The target was a bacterial Dam-replacing protein HTH domain-containing protein.

Target sequence: MIDLHFNQNLATGYHSGSQISRVLTEDWMERNMFCPVCGAPVLGHYEANKPVADFFCEDCKSDFELKSKKSKTSTLGHKIADGAYGTMIERITSLRNPHLFVMTYANWTVNNLLIIPKFFFVPGIIEKRKPLADTARRAGWTGCNIEIGNIPESGKIFIVKDSCQEDKSKVVDLYQRTLSLQTTKIESRGWLLDVLKCVERIPGDEFILDEVYAFADELQRKHPGNNFIHDKIRQQLQYLRDKGFVQFTSRGHYKKIK

Starting minibinder sequence: EDVSVEDNYEDDMLELVFRFTDEDGNELFAIEVIIYYEDGKLYVDVNDLDGEEDIDEDLEEEIKEFYKEHDDFEELIEFIEELLLQ

Computed backbone of the complex, before any changes:
Amino acid sequence: MIDLHFNQNLATGYHSGSQISRVLTEDWMERNMFCPVCGAPVLGHYEANKPVADFFCEDCKSDFELKSKKSKTSTLGHKIADGAYGTMIERITSLRNPHLFVMTYANWTVNNLLIIPKFFFVPGIIEKRKPLADTARRAGWTGCNIEIGNIPESGKIFIVKDSCQEDKSKVVDLYQRTLSLQTTKIESRGWLLDVLKCVERIPGDEFILDEVYAFADELQRKHPGNNFIHDKIRQQLQYLRDKGFVQFTSRGHYKKIK
Amino acid sequence: EDVSVEDNYEDDMLELVFRFTDEDGNELFAIEVIIYYEDGKLYVDVNDLDGEEDIDEDLEEEIKEFYKEHDDFEELIEFIEELLLQ
Repeated sequence: MIDLHFNQNLATGYHSGSQISRVLTEDWMERNMFCPVCGAPVLGHYEANKPVADFFCEDCKSDFELKSKKSKTSTLGHKIADGAYGTMIERITSLRNPHLFVMTYANWTVNNLLIIPKFFFVPGIIEKRKPLADTARRAGWTGCNIEIGNIPESGKIFIVKDSCQEDKSKVVDLYQRTLSLQTTKIESRGWLLDVLKCVERIPGDEFILDEVYAFADELQRKHPGNNFIHDKIRQQLQYLRDKGFVQFTSRGHYKKIK
Repeated sequence: EDVSVEDNYEDDMLELVFRFTDEDGNELFAIEVIIYYEDGKLYVDVNDLDGEEDIDEDLEEEIKEFYKEHDDFEELIEFIEELLLQ
């Protein structure tokens, strides 16, 4: 069983204005984290002042960022703050977009850790914050929030959930099931993920086409340029079948693949 | 009600984001606190994360005075959390 406590000795000499949580959380990741992409036993750690990413896997060459938050809740919340909006939009469309680790902790102890594969980052989940007030140092600067509450549950792969470690092979297997989402077309991915999220919100393992149509108005608001929402939903359900997320059981009847 | 805190240190600034949620997980409000030195002087900016409301300068001064007198990160976070909930 992994020790979920940070090495607080590394905080010695740090002031409240230093990057104490970064030091503690990244040390914990470096000591404890395997590659969730390929299962390699350790991750490499990039230099703090040379931000390609935070971690990398030497074996599969995947890159990872870490976002952490202090929180005692068992939920992740719906949003994570990030940097400049324009930079984030450019980053998620680039070939070098990293996967995202999200950690929550309290009392310098991990309570949740998950990996979000990079395939789930589309412009539709990047919320533009209002520009900073005129009295702020960076007046007019525009940050962003990552709306993780809008990411499908299949894209939130827990490694530690509610202070309980998940099995390594299960984590890697769950990641591998998302590989079919490696489309290069970001507009297609946004639609696919929005329909996947709708399917996940339907109770039970089985559902019918009309239950997905119940989300048509919501999908239209997210994709205002599409006037054929029902046709698009059927198309996306076919793509979800082909990618291994749903099974067609009969005409207009579906089953979720675990 | 829950609070979560994200912190980041970049460009000689400590950036803190406090998010307050109700019992159902809906966000009530979110506050950004930026703490930095410029020309040897300490500054604190407090902003509504969603953006239009000016924050009382008394809050910035209280955080500034606490920061000068205390160097424990968790004490700082707890002080600001309680101050923002008043």

Nothing was measured in the lab: every structure and effect described here was predicted by computation.

Step 1 made the binder changes E10N and Y36S, and the predicted effect was negative. Position 10 had no stable contact before or after. The Y36 ring had rested against the target's R137, whereas serine hydrogen-bonded to it. Binder E38 and Y43 gained packing against R137 while M13 lost it. A small polar group may have been a poor substitute for a ring along the arginine side chain. The starting sequence remained the working design.

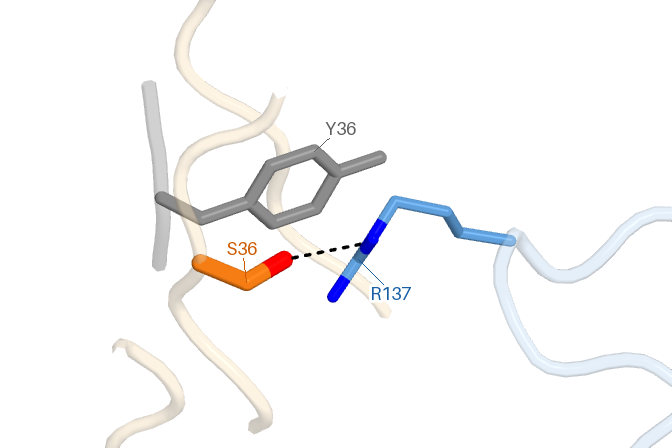
Y36S beside target R137, with the old side chain in gray, the new one in orange and target residues in blue. Only one of the repeated predictions is pictured each time, with dashes for its possible hydrogen bonds; only those that persist from model to model count as bonds in the text.

Step 2 combined R19Y and E32R, which the calculation strongly disfavored. On strand 2 of the binder, R19 had packed against target K79 and hydrogen-bonded to N145. On strand 3, E32 had formed a salt bridge with target R129. The variant could not be placed reliably, so its contacts were unknown. Putting a positive charge opposite R129 was a plausible cause, as was removing the R19 contacts.

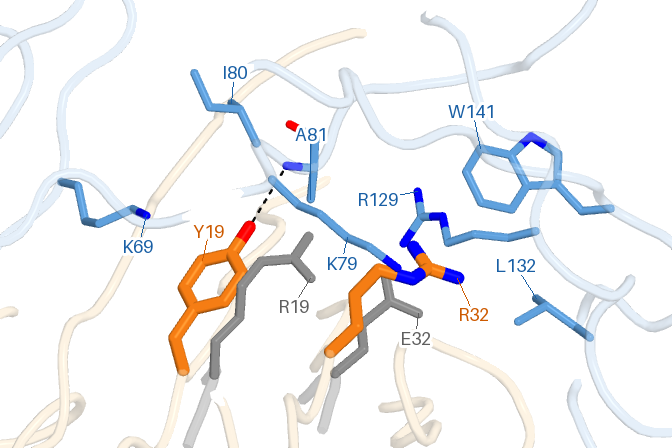
R19Y and E32R with target K69, K79, I80, A81, R129, L132 and W141.

Step 3 introduced N8V and I77Y, and predicted affinity was higher. N8, on strand 1, had lacked a stable partner, but valine packed against target A81 and D82. In helix 2, I77 had only grazed target K70, whereas tyrosine lay against I20. The binder shifted, its D2 gaining a hydrogen bond to target S71 and its E10 settling against G83, close to the like-charged D82. Valine suits a strand, and both new side chains probably buried more nonpolar surface, though their contributions could not be separated. Both changes entered the working design.

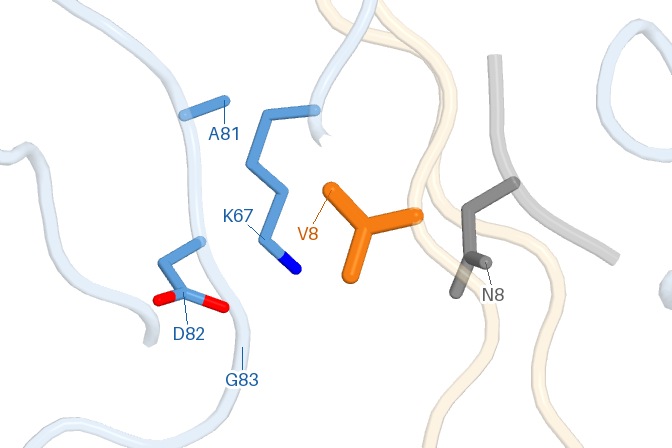
N8V with target K67, A81, D82 and G83.

In step 4, the variant carrying T21Y and N26E underperformed the working design in silico. Tyrosine on strand 2 reached target T75, where threonine had made no lasting contact, and loop position 26 only brushed target H78 in either form. Elsewhere, binder Y9 lost its packing on target S18, and binder N47 lost its hydrogen bond to the K130 backbone. The added contact apparently did not offset these losses.

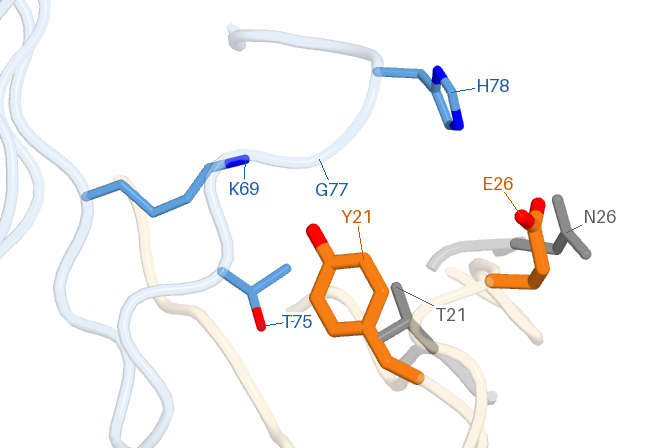
T21Y and N26E with target K69, T75, G77 and H78.

With I34V and Y37L in step 5, both on strand 3, the design was less likely to bind, by the model. I34 had lightly touched target L132 and W141, and the shorter valine reached only L132. Leucine gave up the faint contact of Y37 with target R138. Binder D7, Y9 and F73 also lost contacts with the target helix at S21, S18 and I20, respectively. Less coverage of the hydrophobic L132/W141 patch may have contributed.

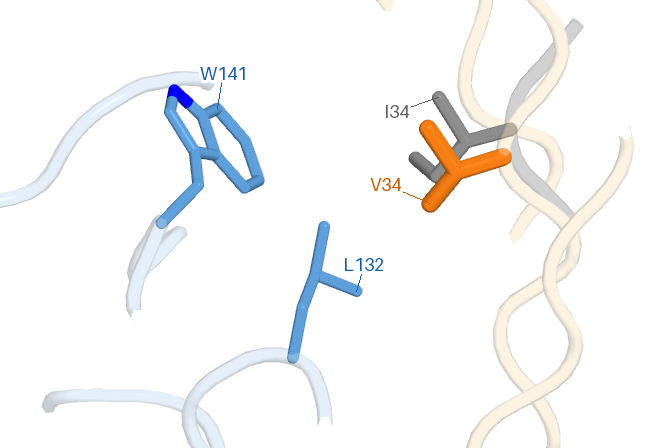
I34V with target L132 and W141.

Step 6 paired E32F with L76T and lowered predicted affinity. Phenylalanine packed against target R129 but could not reproduce the glutamate's salt bridge. In helix 2, threonine lost the marginal contact of L76 with target I20, and binder E6, D7 and Y9 also shed contacts. Together with step 2, this suggested that R129 was best met by an acid at position 32, although neither step changed that position alone.

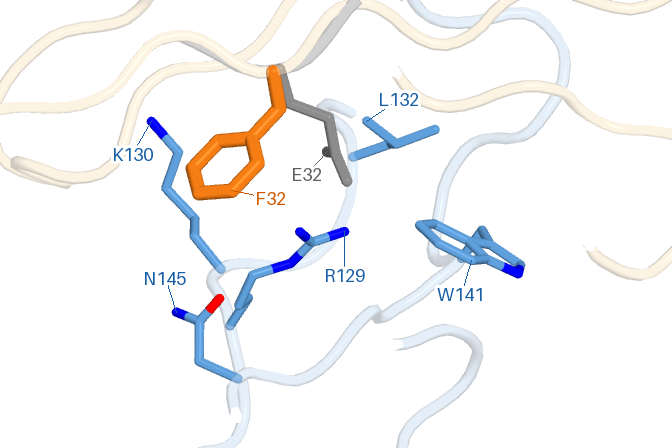
E32F with target R129, K130, L132, W141 and N145.

Step 7 tested I34N and E38H, with a strongly negative predicted effect. In the working design, I34 bordered target L132 and W141, while E38 both packed against target R137 and formed a salt bridge with it. The model found no dependable placement for the variant. Asparagine would put a polar group beside a hydrophobic patch, and largely neutral histidine would forfeit the charge pairing, so either could have been responsible.

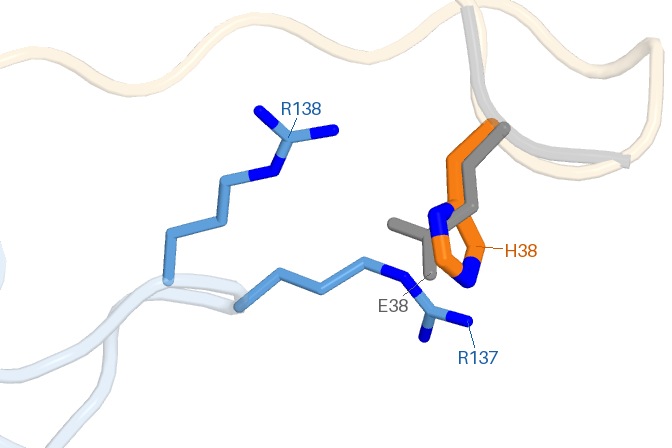
E38H with target R137 and R138, the variant superimposed on the earlier design's pose.

Step 8 brought in Y67F and D71Y, a pair the calculation disfavored. Y67, in helix 1, had skimmed target S16 and G17, while phenylalanine, lacking the hydroxyl, held no stable contact. Loop position 71 traded a weak contact with target Y14 for one with G17. Binder I34 packed more closely on L132 and W141, but D7 and Y9 lost their contacts with the target helix, and D11 lost a backbone hydrogen bond to R138. These more distant losses may have mattered more than the local ones.

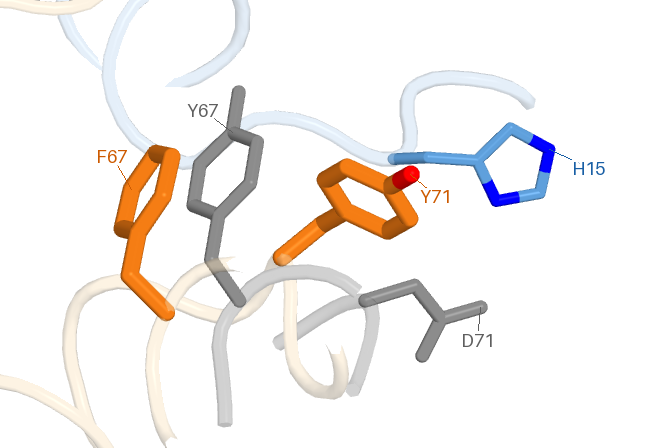
D71Y and Y67F near target H15, with the old binder superimposed on the new pose.

Step 9 made E27D and Y67L, and the variant underperformed in silico. Either acid at loop position 27 only grazed target K79. Leucine, like phenylalanine before it, lost the light contact of Y67 with target S16 and G17. Binder D24 and N26 gained contacts with target H78, but those of D7, Y9 and N47 listed in earlier steps were lost. Tyrosine at 67 may have helped position the binder, though the local contacts explained little.

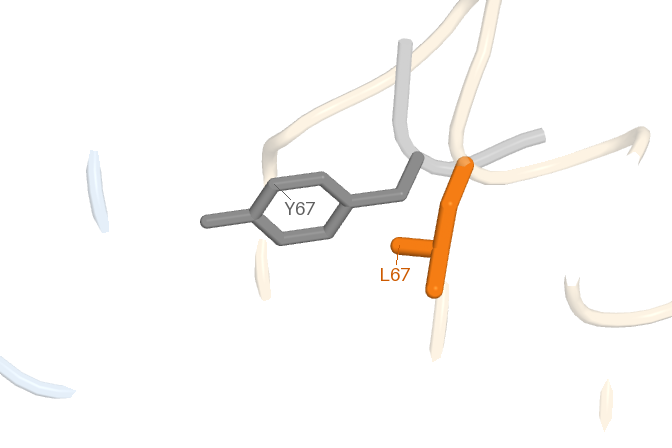
Y67L, with the old binder superimposed on the new pose and no target residue near enough to be drawn.

Step 10 applied D7T and L14Y, leaving predicted affinity essentially unchanged. Threonine lost the packing of D7 on target I20 and its hydrogen bond to S21. L14 had also packed on I20, whereas tyrosine merely brushed S18 and Q19. Binder F73 moved from target I20 and L24 to S18, Y9 lost S18, and V5 and I34 gained packing on K70 and L132, perhaps in compensation. Losing the D7 and Y9 contacts was therefore not necessarily costly. The working design was kept.

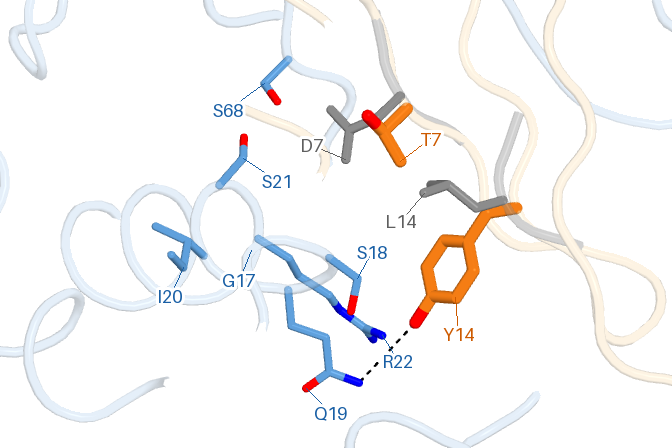
D7T and L14Y with target G17 through R22 and S68.

After V3N and E27Y in step 11, the model judged the design less likely to bind. Position 3, on strand 1, stayed in marginal contact with target K70 and S71, and tyrosine lost the faint contact of E27 with K79. The hydrogen bond from binder D2 moved to the backbone of target T73, and D7 and Y9 again disengaged. Asparagine favors strands less than valine does, which may have unsettled this end of the binder, but the contacts gave no clear explanation.

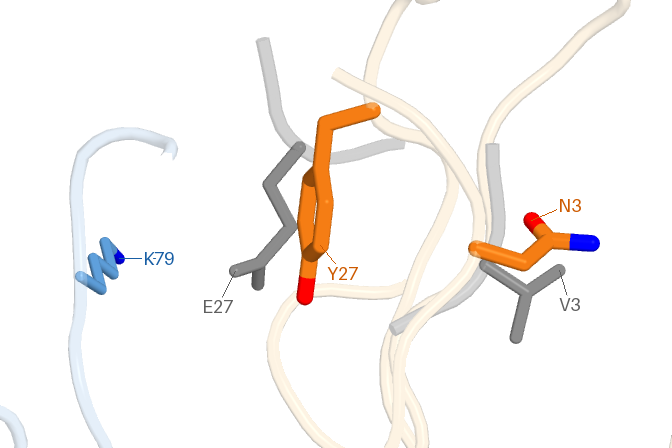
V3N and E27Y, shown with target K79.

For V8L and N47L in step 12, the predicted effect was negative. The longer leucine at position 8 kept target D82 but exchanged A81 for K67, and nearby binder E10 lost its contacts with G83 and the A84 backbone. On strand 4, leucine packed against target K130 and L132 but could not make the hydrogen bond that N47 had given the K130 backbone. Position 8 may have suited a compact side chain, and position 47 a hydrogen-bond donor.

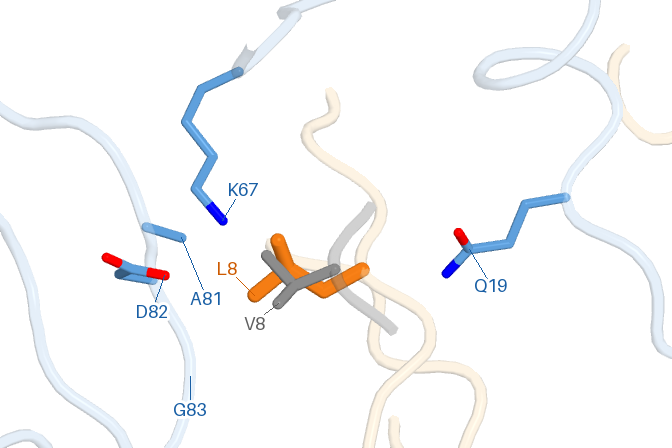
V8L with target Q19, K67, A81, D82 and G83.

Step 13 combined E10F and R19S, and predicted affinity was much lower. Phenylalanine removed the like-charge pairing with target D82 and packed on A84 and T87, but gave up G83 and the hydrogen bond to the A84 backbone. Serine ended the proximity of R19 to the positive target K69, yet made no stable contact in place of those with K79 and N145. Binder D11 also lost its backbone hydrogen bond to R138. As in step 2, a large drop accompanied replacement of R19, suggesting, without isolating it, that this long polar side chain mattered.

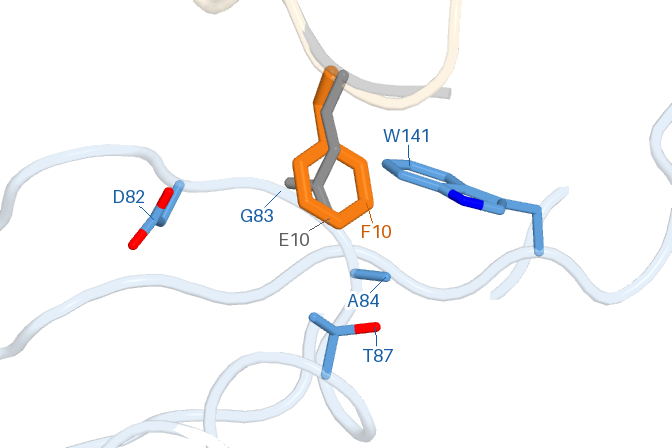
E10F with target D82, G83, A84, T87 and W141.

Step 14 introduced E15T and N47Q, and the calculation favored the variant. On strand 2, E15 had formed a salt bridge with target R129 and packed on W141, while threonine only brushed them. Glutamine kept the asparagine's hydrogen bond to the target K130 backbone, added others to the backbone of P131 and A133, and packed on L132. Binder V17 gained packing on R129 and I34 on L132 and W141, while D45 lost A136. The longer amide plausibly fitted this target loop better, although a benefit from strand-favoring threonine could not be excluded. Both changes were retained.

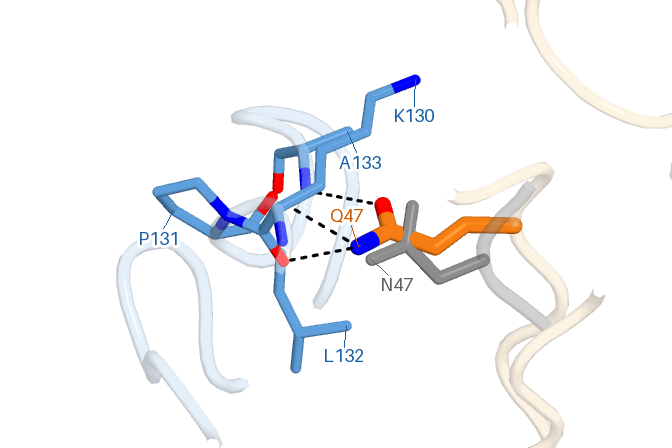
N47Q with target K130, P131, L132 and A133.

The best design overall carried N8V, E15T, N47Q and I77Y. It far outperformed the starting design in silico, and its interface was predicted with confidence.

Final sequence: EDVSVEDVYEDDMLTLVFRFTDEDGNELFAIEVIIYYEDGKLYVDVQDLDGEEDIDEDLEEEIKEFYKEHDDFEELYEFIEELLLQ

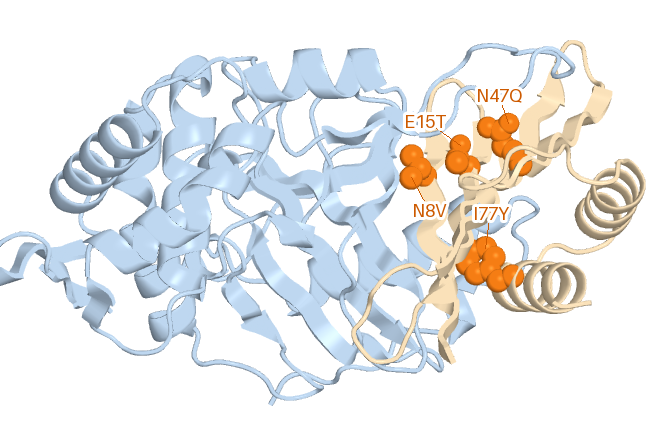
The final complex, with the target in pale blue, the binder in pale orange and side chains that differ from the start as orange spheres.

For this target, the predictions favored a binder whose first strand paired with the target backbone at K70 through V5, with E6 and a compact valine at position 8 against A81. They favored arginine at binder position 19 to reach K79 and N145, and acids at 32 and 38 to meet R129 and R137/R138, with a tyrosine at 36 alongside the latter. The target's K130–A133 loop was best served by glutamine at 47, and its L132/W141 patch by isoleucine at 34. Binder F73 covered target I20, L24 and W108, with E74 pairing with K70.

Because the changes came in pairs, these preferences were inferences. The predictions argued against shortening or replacing R19, removing the acids at 32 and 38, making position 34 smaller or polar, and trading hydrogen bonds to the target backbone for hydrophobic bulk at 10 or 47.